# Antibody Fv substitutions against a DUF2508 domain-containing protein

The target is a bacterial DUF2508 domain-containing protein, and the sequence used may represent one domain of it.

Target sequence: MSLDKDRLDAFEKMLKAVEEDCENVERQMAGLKAEGKTKSATYRQLMGRHMNLQNMLAMYRIYGLLDER

The binding site is largely helical and mixes charged with nonpolar side chains. The binder is an antibody Fv.

Starting design: VH: EVQLLESGGGLVQPGGSLRLSCAASGFTVGDHLMSWVRQAPGKGLEWVSSIKEKGGLTYYADSVKGRFTISRDNSKNTLYLQMNSLRAEDTAVYYCARDGEKKRRGPLVMEVWGQGTTVTVSS VL: QAVLTQPASLSASPGASASLTCTLRSGINVGLKAIYWYQQKPGSPPQYLLRYLNDKVKQQGSGVPSRFSGSKDASANAGILLISGLQSEDEADYYCMIYHMMDWVFGGGTKLTVL

Here is the predicted structure of the unmutated complex.
């Protein structure tokens, strides 16, 4: 198996992990929002993680690797 | 042909409740991100709520959180918006919208729109 | 400070071009946001026109004429909808929209008048 395929597989795994982590963060934030806890320290920390993950996803989108999001 | 048809609008008193329906045809509602968007008389568009395909994660605008609930019934191919504790500022035309086709890497949002249903909240 | 700011109105002549701007709040980088554009005529629901992230990542809505196009002005932190070869039926309200912080945020809309 070529080193190029190994690199591609690693990049695809990283993309999937970022997508899944972003969805999990959004799910946690939605739960806290439904409970009225949007001013909590936990929610603020999730906002920061969400912004970081969205910036990672934006890089994938800019290069045409993820335009469905 | 893909179509969305909203219903359930009407006149309701402040503090009242109303449930809007959006009947979908030409596609399966559970396979798409579905949204409600409203427009007050003479005003612009305001996103209200969305429900994700599959897992059904829901999103709400701050202006409606805790009062409105988005849901869908896949067996009836219908999207719902339960509106409780209605206020005068909820008066608007409510549109149902669907995301784009996922043939390859379709867009995430609001490409197909219904005709709207009018909600008036007035004493 | 609004997340998206659009001028309230714009006028242009038939056959000319109109450039409609959608300015993002300071702190939101337009280069990282896909900008969605919608047209709405009186008494009708909004209609999706296009989305634009960059020249390689963009989509024209089904049936939308190629005289509608998207772009960005990075120095102004703004998305742009260009309508060339203006026709009388292009007179409408135009909205931009982005996804930001778990919200789908619309601009205030621009009323385009074709005189």
């Amino acid at each position: 198996m070529s080193l190029d395929k190994d690199r591609l597989d690693a990049f695809e795994k990283m993309l999937k992990a970022v997508e899944e982590d972003c969805e999990n963060v959004e799910r946690q934030m939605a739960g806290l929002k439904a409970e009225g806890k949007t001013k909590s320290a936990t929610y603020r920390q999730l906002m920061g993680r969400h912004m970081n993950l969205q910036n990672m996803l934006a890089m994938y989108r800019i290069y045409g690797l993820l335009d469905e999001r | 042909e893909v179509q969305l048809l909203e219903s359930g609008g009407g006149l309701v008193q402040p503090g009242g409740s109303l449930r809007l329906s959006c009947a979908a045809s030409g596609f399966t509602v559970g396979d798409h991100l579905m949204s409600w968007v409203r427009q007050a008389p003479g005003k612009g568009l305001e996103w209200v709520s969305s429900i994700k395909e599959k897992g059904g994660l829901t999103y709400y605008a701050d202006s409606v959180k805790g009062r409105f609930t988005i849901s869908r019934d896949n067996s009836k191919n219908t999207l719902y918006l339960q509106m409780n504790s209605l206020r005068a500022e909820d008066t608007a035309v409510y549109y149902c919208a669907r995301d784009g086709e996922k043939k390859r890497r379709g867009p995430l949002v609001m490409e197909v729109w219904g005709q709207g249903t009018t909600v008036t909240v007035s004493s | 400070q609004a997340v998206l700011t659009q001028p309230a109105s714009l006028s242009a002549s038939p056959g000319a071009s109109a450039s409609l701007t959608c300015t993002l709040r300071s702190g939101i980088n337009v280069g990282l946001k896909a900008i969605y554009w919608y047209q709405q005529k009186p008494g009708s629901p909004p209609q999706y026109l296009l989305r634009y992230l960059n020249d390689k990542v963009k989509q024209q809505g089904s049936g939308v004429p190629s005289r509608f196009s998207g772009s960005k002005d990075a120095s102004a932190n703004a998305g742009i909808l260009l309508i060339s070869g203006l026709q009388s039926e292009d007179e409408a309200d135009y909205y931009c929209m982005i996804y930001h912080m778990m919200d789908w945020v619309f601009g205030g809309g621009t009323k385009l008048t074709v005189l």

All structures and changes in binding described here come from computation, not from measurement. Residues are numbered sequentially along each chain. Each step modifies the baseline, the best design up to that point.

## The heavy-chain loops and light-chain CDR1

In step 1, heavy-chain G55S + L108Y is predicted to improve binding over the starting design. In CDR-H2, Gly55 has no stable contact, whereas Ser55 hydrogen-bonds to target Glu23, which also gains a salt bridge from heavy-chain Lys52. In CDR-H3, Leu108 lies against target Arg69, but Tyr108 finds no lasting partner. A small hydroxyl suits a carboxylate and may explain the gain, although neither substitution is tested alone. Both enter the baseline.

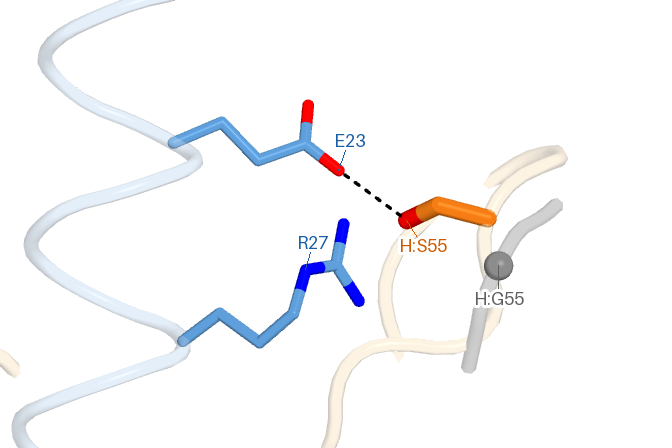
Heavy-chain G55S near target Glu23 and Arg27, with the old residue in gray, the new side chain in orange and target residues in blue. Throughout, dashed lines are the polar contacts of just the one model drawn; the text counts only contacts that most of the models share.

Step 2, heavy-chain R105K + light-chain L32F, is disfavored by the calculation. In CDR-H3, Arg105 forms salt bridges with target Glu12 and Glu19 and rests on target Leu15 and Leu66. Lys105 pairs only with target Glu23. In CDR-L1, Phe32 keeps the leucine's contact with target Ala58 and adds target Ile62. The lysine is the likelier cause, since its amine offers fewer hydrogen bonds than arginine's broad guanidinium group. The baseline stands.

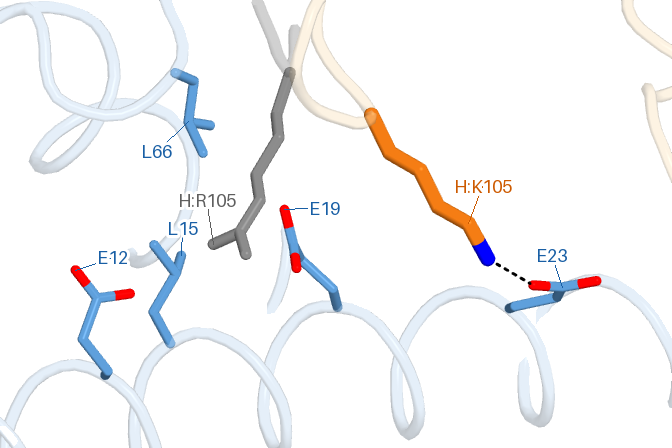
Heavy-chain R105K with target Glu12, Leu15, Glu19, Glu23 and Leu66.

Heavy-chain K52R, in step 3, leaves predicted binding about the same. This CDR-H2 residue still touches target Glu23 but loses its salt bridge, while heavy-chain Arg104 gains contacts with target Leu15 and Leu66. Either the bridge contributes little or the shifts offset one another. Lys52 is retained.

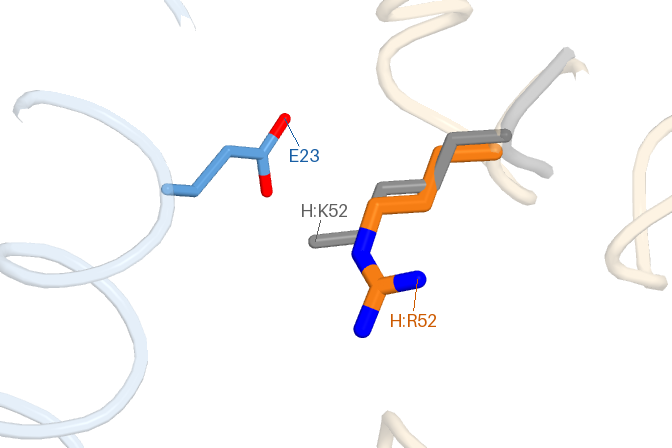
Heavy-chain K52R beside target Glu23.

In step 4, light-chain A34D makes predicted binding stronger. Ala34, in CDR-L1, has no persistent contact, while Asp34 forms a salt bridge with target Arg61. Supplying a counter-charge to this arginine probably accounts for the benefit, although CDR-H3 also rearranges, with Arg105 trading target Glu19 for Glu26. The substitution joins the baseline.

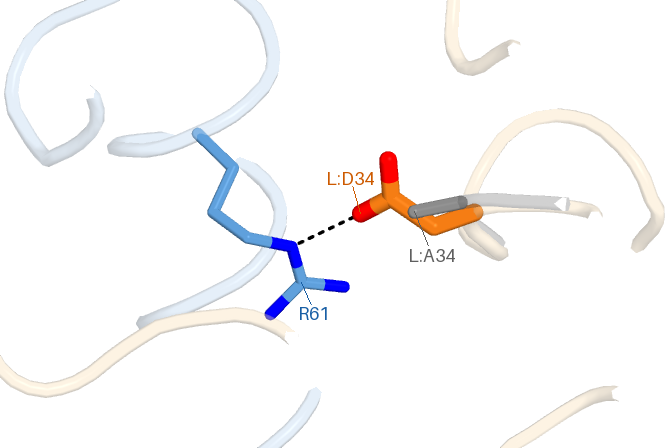
Light-chain A34D beside target Arg61.

## CDR-H3 and its neighbors along the acidic helix

Step 5, heavy-chain L33K + P107R, is predicted to impair binding severely. Position 33, in CDR-H1, makes no stable target contact with either side chain. In CDR-H3, Pro107 only grazes target Arg61, whereas Arg107 presses against it, bringing two positive charges together. Repulsion in this pose could contribute, as could a lysine that disturbs the antibody's own packing, but the step cannot separate the two. Neither substitution is kept.

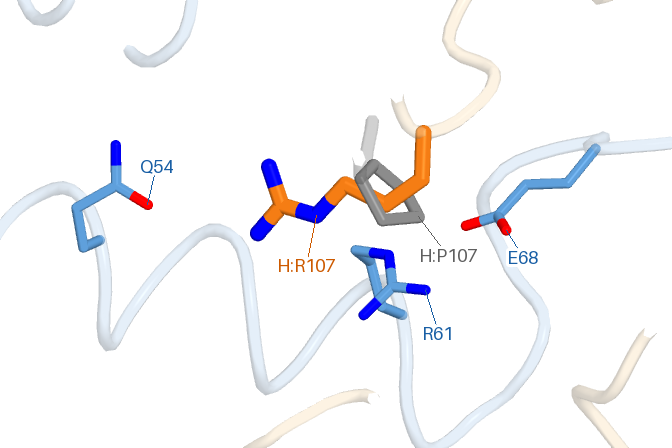
Heavy-chain P107R with target Gln54, Arg61 and Glu68.

With heavy-chain L57F + R105F in step 6, predicted binding is far weaker. Phe105 lies against target Glu19, Cys22 and Leu57 but cannot reproduce the arginine's salt bridges to target Glu23 and Glu26. In CDR-H2, position 57 moves from target Glu26 and Arg27 to Met29 and Ala30, and heavy-chain Ser55 loses its hydrogen bond. Leaving acidic groups without these polar partners is a plausible cost. The baseline is unchanged.

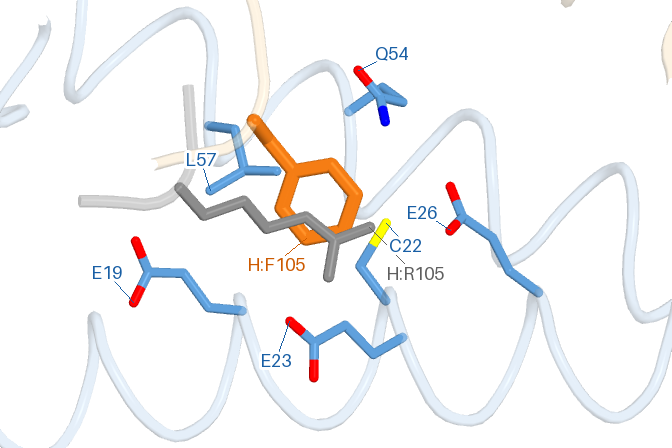
Heavy-chain R105F with target Glu19, Cys22, Glu23, Glu26 and Leu57.

Step 7 combines heavy-chain P107L + light-chain Y99R and is predicted to be tolerated, without gain. Leu107 gives up the proline's glancing contact with target Arg61. In CDR-L3, the hydrogen bond from Tyr99 to target Glu26 becomes a salt bridge from Arg99. The glutamate thus keeps a polar partner, which may explain the even result. The pair is not adopted.

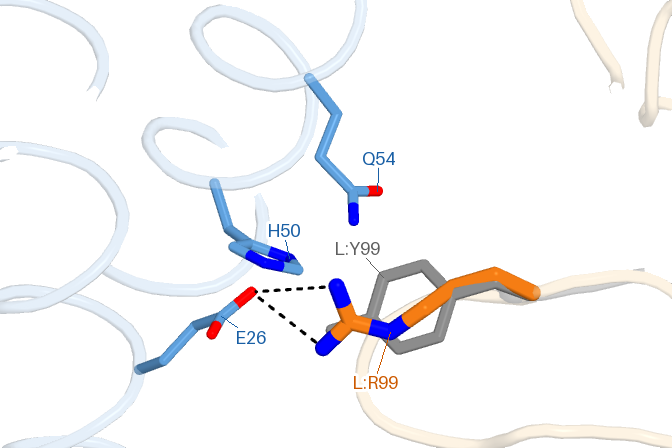
Light-chain Y99R with target Glu26, His50 and Gln54.

Heavy-chain R104E, in step 8, is expected neither to help nor to hurt. In CDR-H3, Arg104 pairs with target Glu12 and Glu19 and contacts target Leu15, whereas Glu104 merely brushes target Asp67, Glu68 and Arg69. The contacts do not explain why reversing this charge costs so little. Arg104 stays.

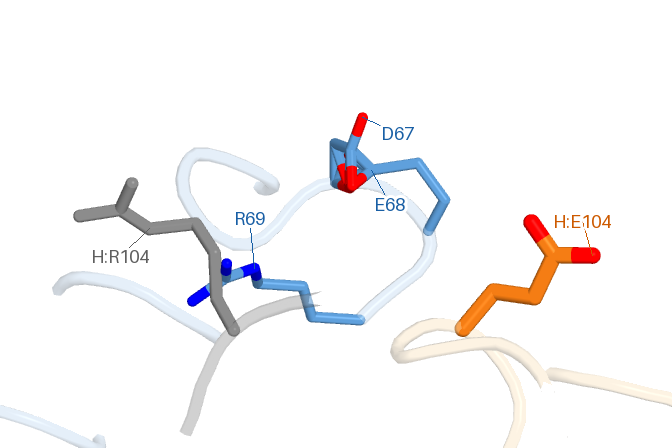
Heavy-chain R104E near target Asp67, Glu68 and Arg69, with the old binder superposed on the new pose.

In step 9, heavy-chain L57I + P107R is favored by the calculation. Ile57 keeps the leucine's contact with target Arg27 and exchanges target Glu26 for Glu23. Arg107 makes no steady contact here, avoiding the approach to target Arg61 seen in step 5. Meanwhile, heavy-chain Arg105 takes over target Leu15 and Glu19 from its neighbor Arg104 and also reaches target Leu66. Replacing proline may let the loop settle differently, and the loss in step 5 seems to reflect L33K or that particular combination. Both substitutions are carried forward.

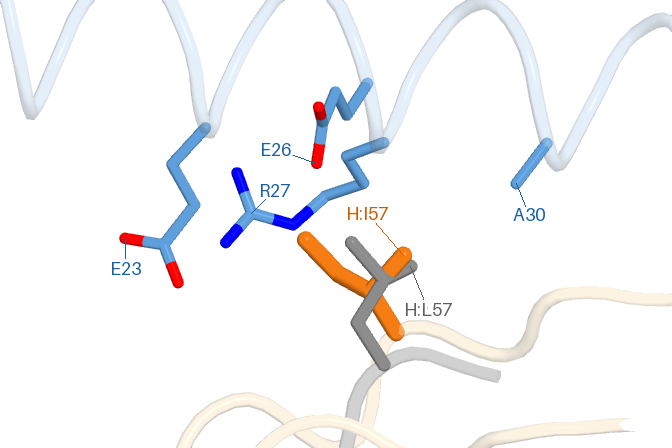
Heavy-chain L57I with target Glu23, Glu26, Arg27 and Ala30.

## The packing surfaces around target Ile62 and Arg27

Step 10, light-chain L32Y, has little effect on predicted binding. Tyr32 preserves the contact with target Ala58 and the backbone hydrogen bond to target Arg61, and it adds target Ile62. An aromatic ring appears to fit here, which supports attributing the loss in step 2 to heavy-chain R105K. Leu32 remains in the baseline.

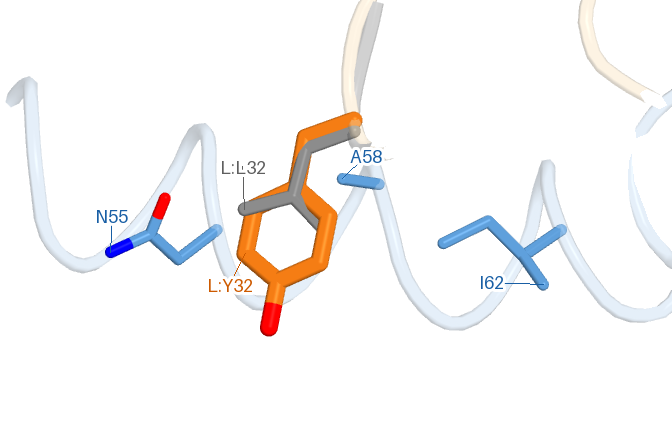
Light-chain L32Y with target Asn55, Ala58 and Ile62.

For heavy-chain I57L + light-chain L53I in step 11, the calculation shows no clear preference. The restored heavy-chain leucine shifts from target Glu23 back to Glu26, still touching Arg27. In CDR-L2, either isomer at position 53 sits against target Arg61 and Ile62. Both sites seem indifferent to branching, which suggests, without isolating it, that P107R contributes to the gain in step 9. The baseline is retained.

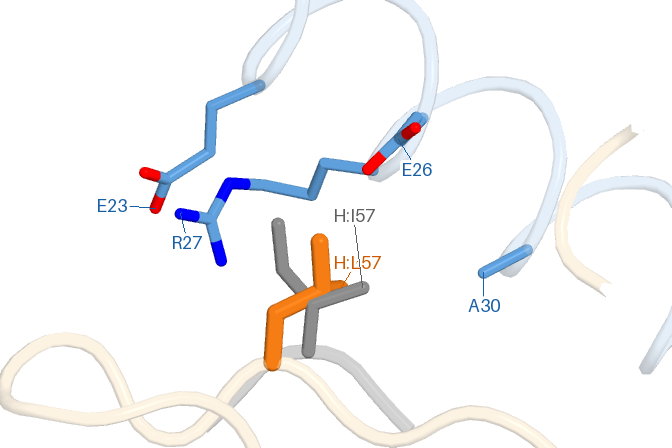
Heavy-chain I57L with target Glu23, Glu26, Arg27 and Ala30.

## The surroundings of target Glu26 and the CDR-H3 loop

Heavy-chain I57Y + Y59R, in step 12, is predicted to be highly damaging. Tyr57 leaves target Glu23, hydrogen-bonds to target Glu26 and contacts target Arg27 and Ala30. Nearby in CDR-H2, Tyr59 both hydrogen-bonds to and lies against target Glu26, while Arg59 scarcely reaches target Ala30. The new tyrosine apparently cannot compensate for the one removed, and a positive charge does not guarantee a salt bridge. The pair is discarded.

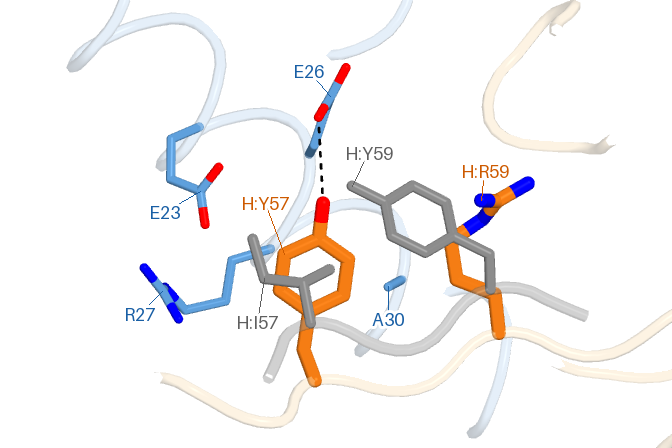
Heavy-chain I57Y + Y59R with target Glu23, Glu26, Arg27 and Ala30.

Step 13, heavy-chain G106V + light-chain Y99W, is strongly disfavored by the calculation. Trp99 loses the tyrosine's hydrogen bond to target Glu26 and finds no stable replacement, and light-chain Met101 separates from target Met47. In CDR-H3, position 106 exchanges a faint contact with target Arg61 for one with Leu66. The bulky indole may fit poorly, or valine may restrict a backbone shape that glycine allows. Neither is adopted.

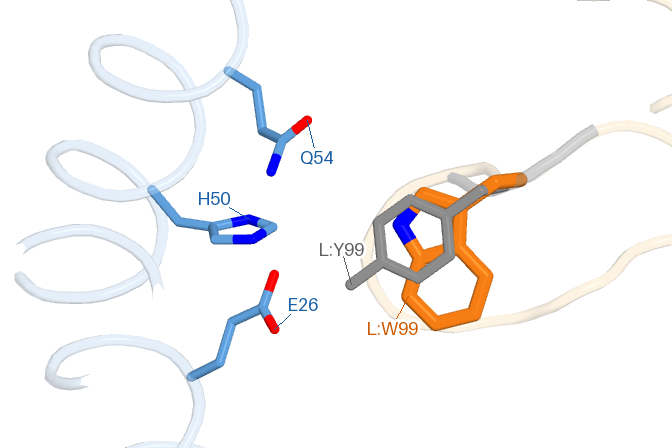
Light-chain Y99W with target Glu26, His50 and Gln54.

In step 14, heavy-chain Y59H is expected to hurt binding greatly. His59 only skims target Glu26 and Ala30, losing the tyrosine's hydrogen bond and close packing. Heavy-chain Ser55 also releases target Glu23, and a new salt bridge from heavy-chain Lys52 to target Glu26 does not make up the difference. Together with step 12, this single substitution suggests that the site needs the reach of tyrosine's ring and hydroxyl. Tyr59 is kept.

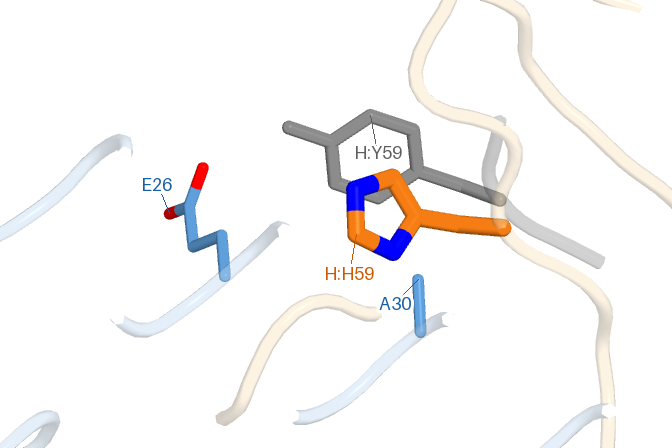
Heavy-chain Y59H with target Glu26 and Ala30.

Heavy-chain R104N, in step 15, is predicted to be neutral. Arg104 rests on target Asp67 in this baseline, and Asn104 makes only marginal contact there. Heavy-chain Arg105 loses target Leu15 and Glu19 with no evident penalty, so its exact partners may be flexible. As in step 8, the side chain at position 104 seems to matter little. The baseline stands.

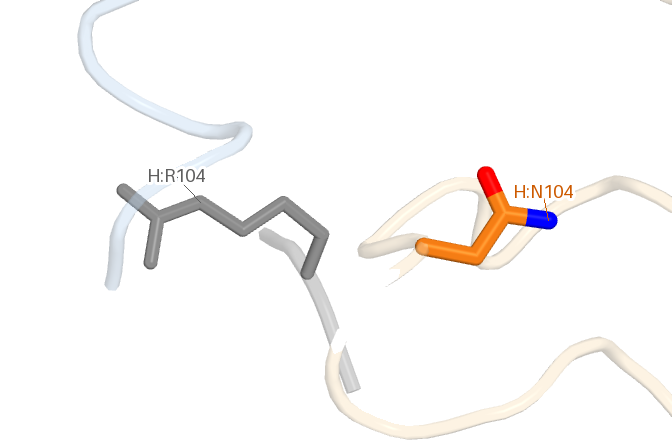
Heavy-chain R104N, with the old binder superposed on the new pose and no target residue near enough to be drawn.

## The interface as a whole

The best design is that of step 9, carrying heavy-chain G55S + L57I + P107R + L108Y and light-chain A34D. Its predicted binding is far stronger than that of the starting design, and its interface is modelled with confidence.

Final design: VH: EVQLLESGGGLVQPGGSLRLSCAASGFTVGDHLMSWVRQAPGKGLEWVSSIKEKSGITYYADSVKGRFTISRDNSKNTLYLQMNSLRAEDTAVYYCARDGEKKRRGRYVMEVWGQGTTVTVSS VL: QAVLTQPASLSASPGASASLTCTLRSGINVGLKDIYWYQQKPGSPPQYLLRYLNDKVKQQGSGVPSRFSGSKDASANAGILLISGLQSEDEADYYCMIYHMMDWVFGGGTKLTVL

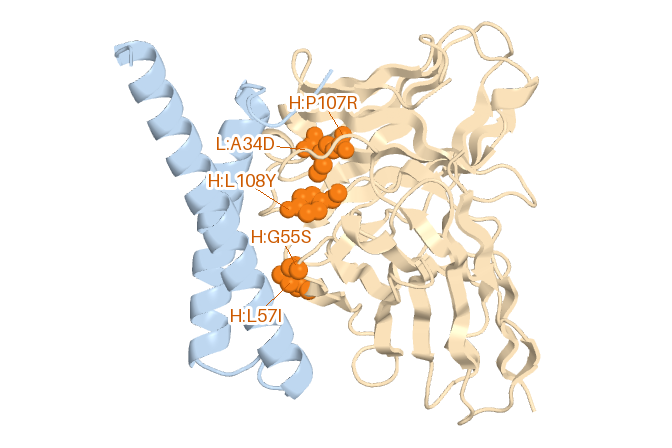
The final complex, with the target in pale blue, the binder in pale orange and side chains that differ from the start as orange spheres.

The predictions favor well-placed polar partners for the target's charged residues. The clearest cases are heavy-chain Tyr59 at target Glu26 and light-chain Asp34 at target Arg61. Paired substitutions also point to arginine at heavy-chain 105 for the acidic helix, serine at heavy-chain 55 for target Glu23, and tyrosine or arginine at light-chain 99 for target Glu26. Around these, leucine or isoleucine suits heavy-chain 57 and light-chain 53, and leucine or tyrosine suits light-chain 32, while heavy-chain 104 accepts varied polar side chains.

The calculation argues most directly against replacing heavy-chain Tyr59. It also disfavors combinations that remove heavy-chain Arg105, place lysine at heavy-chain 33 or an aromatic ring at heavy-chain 57, or pair heavy-chain Val106 with light-chain Trp99, although the individual costs of those substitutions remain unresolved.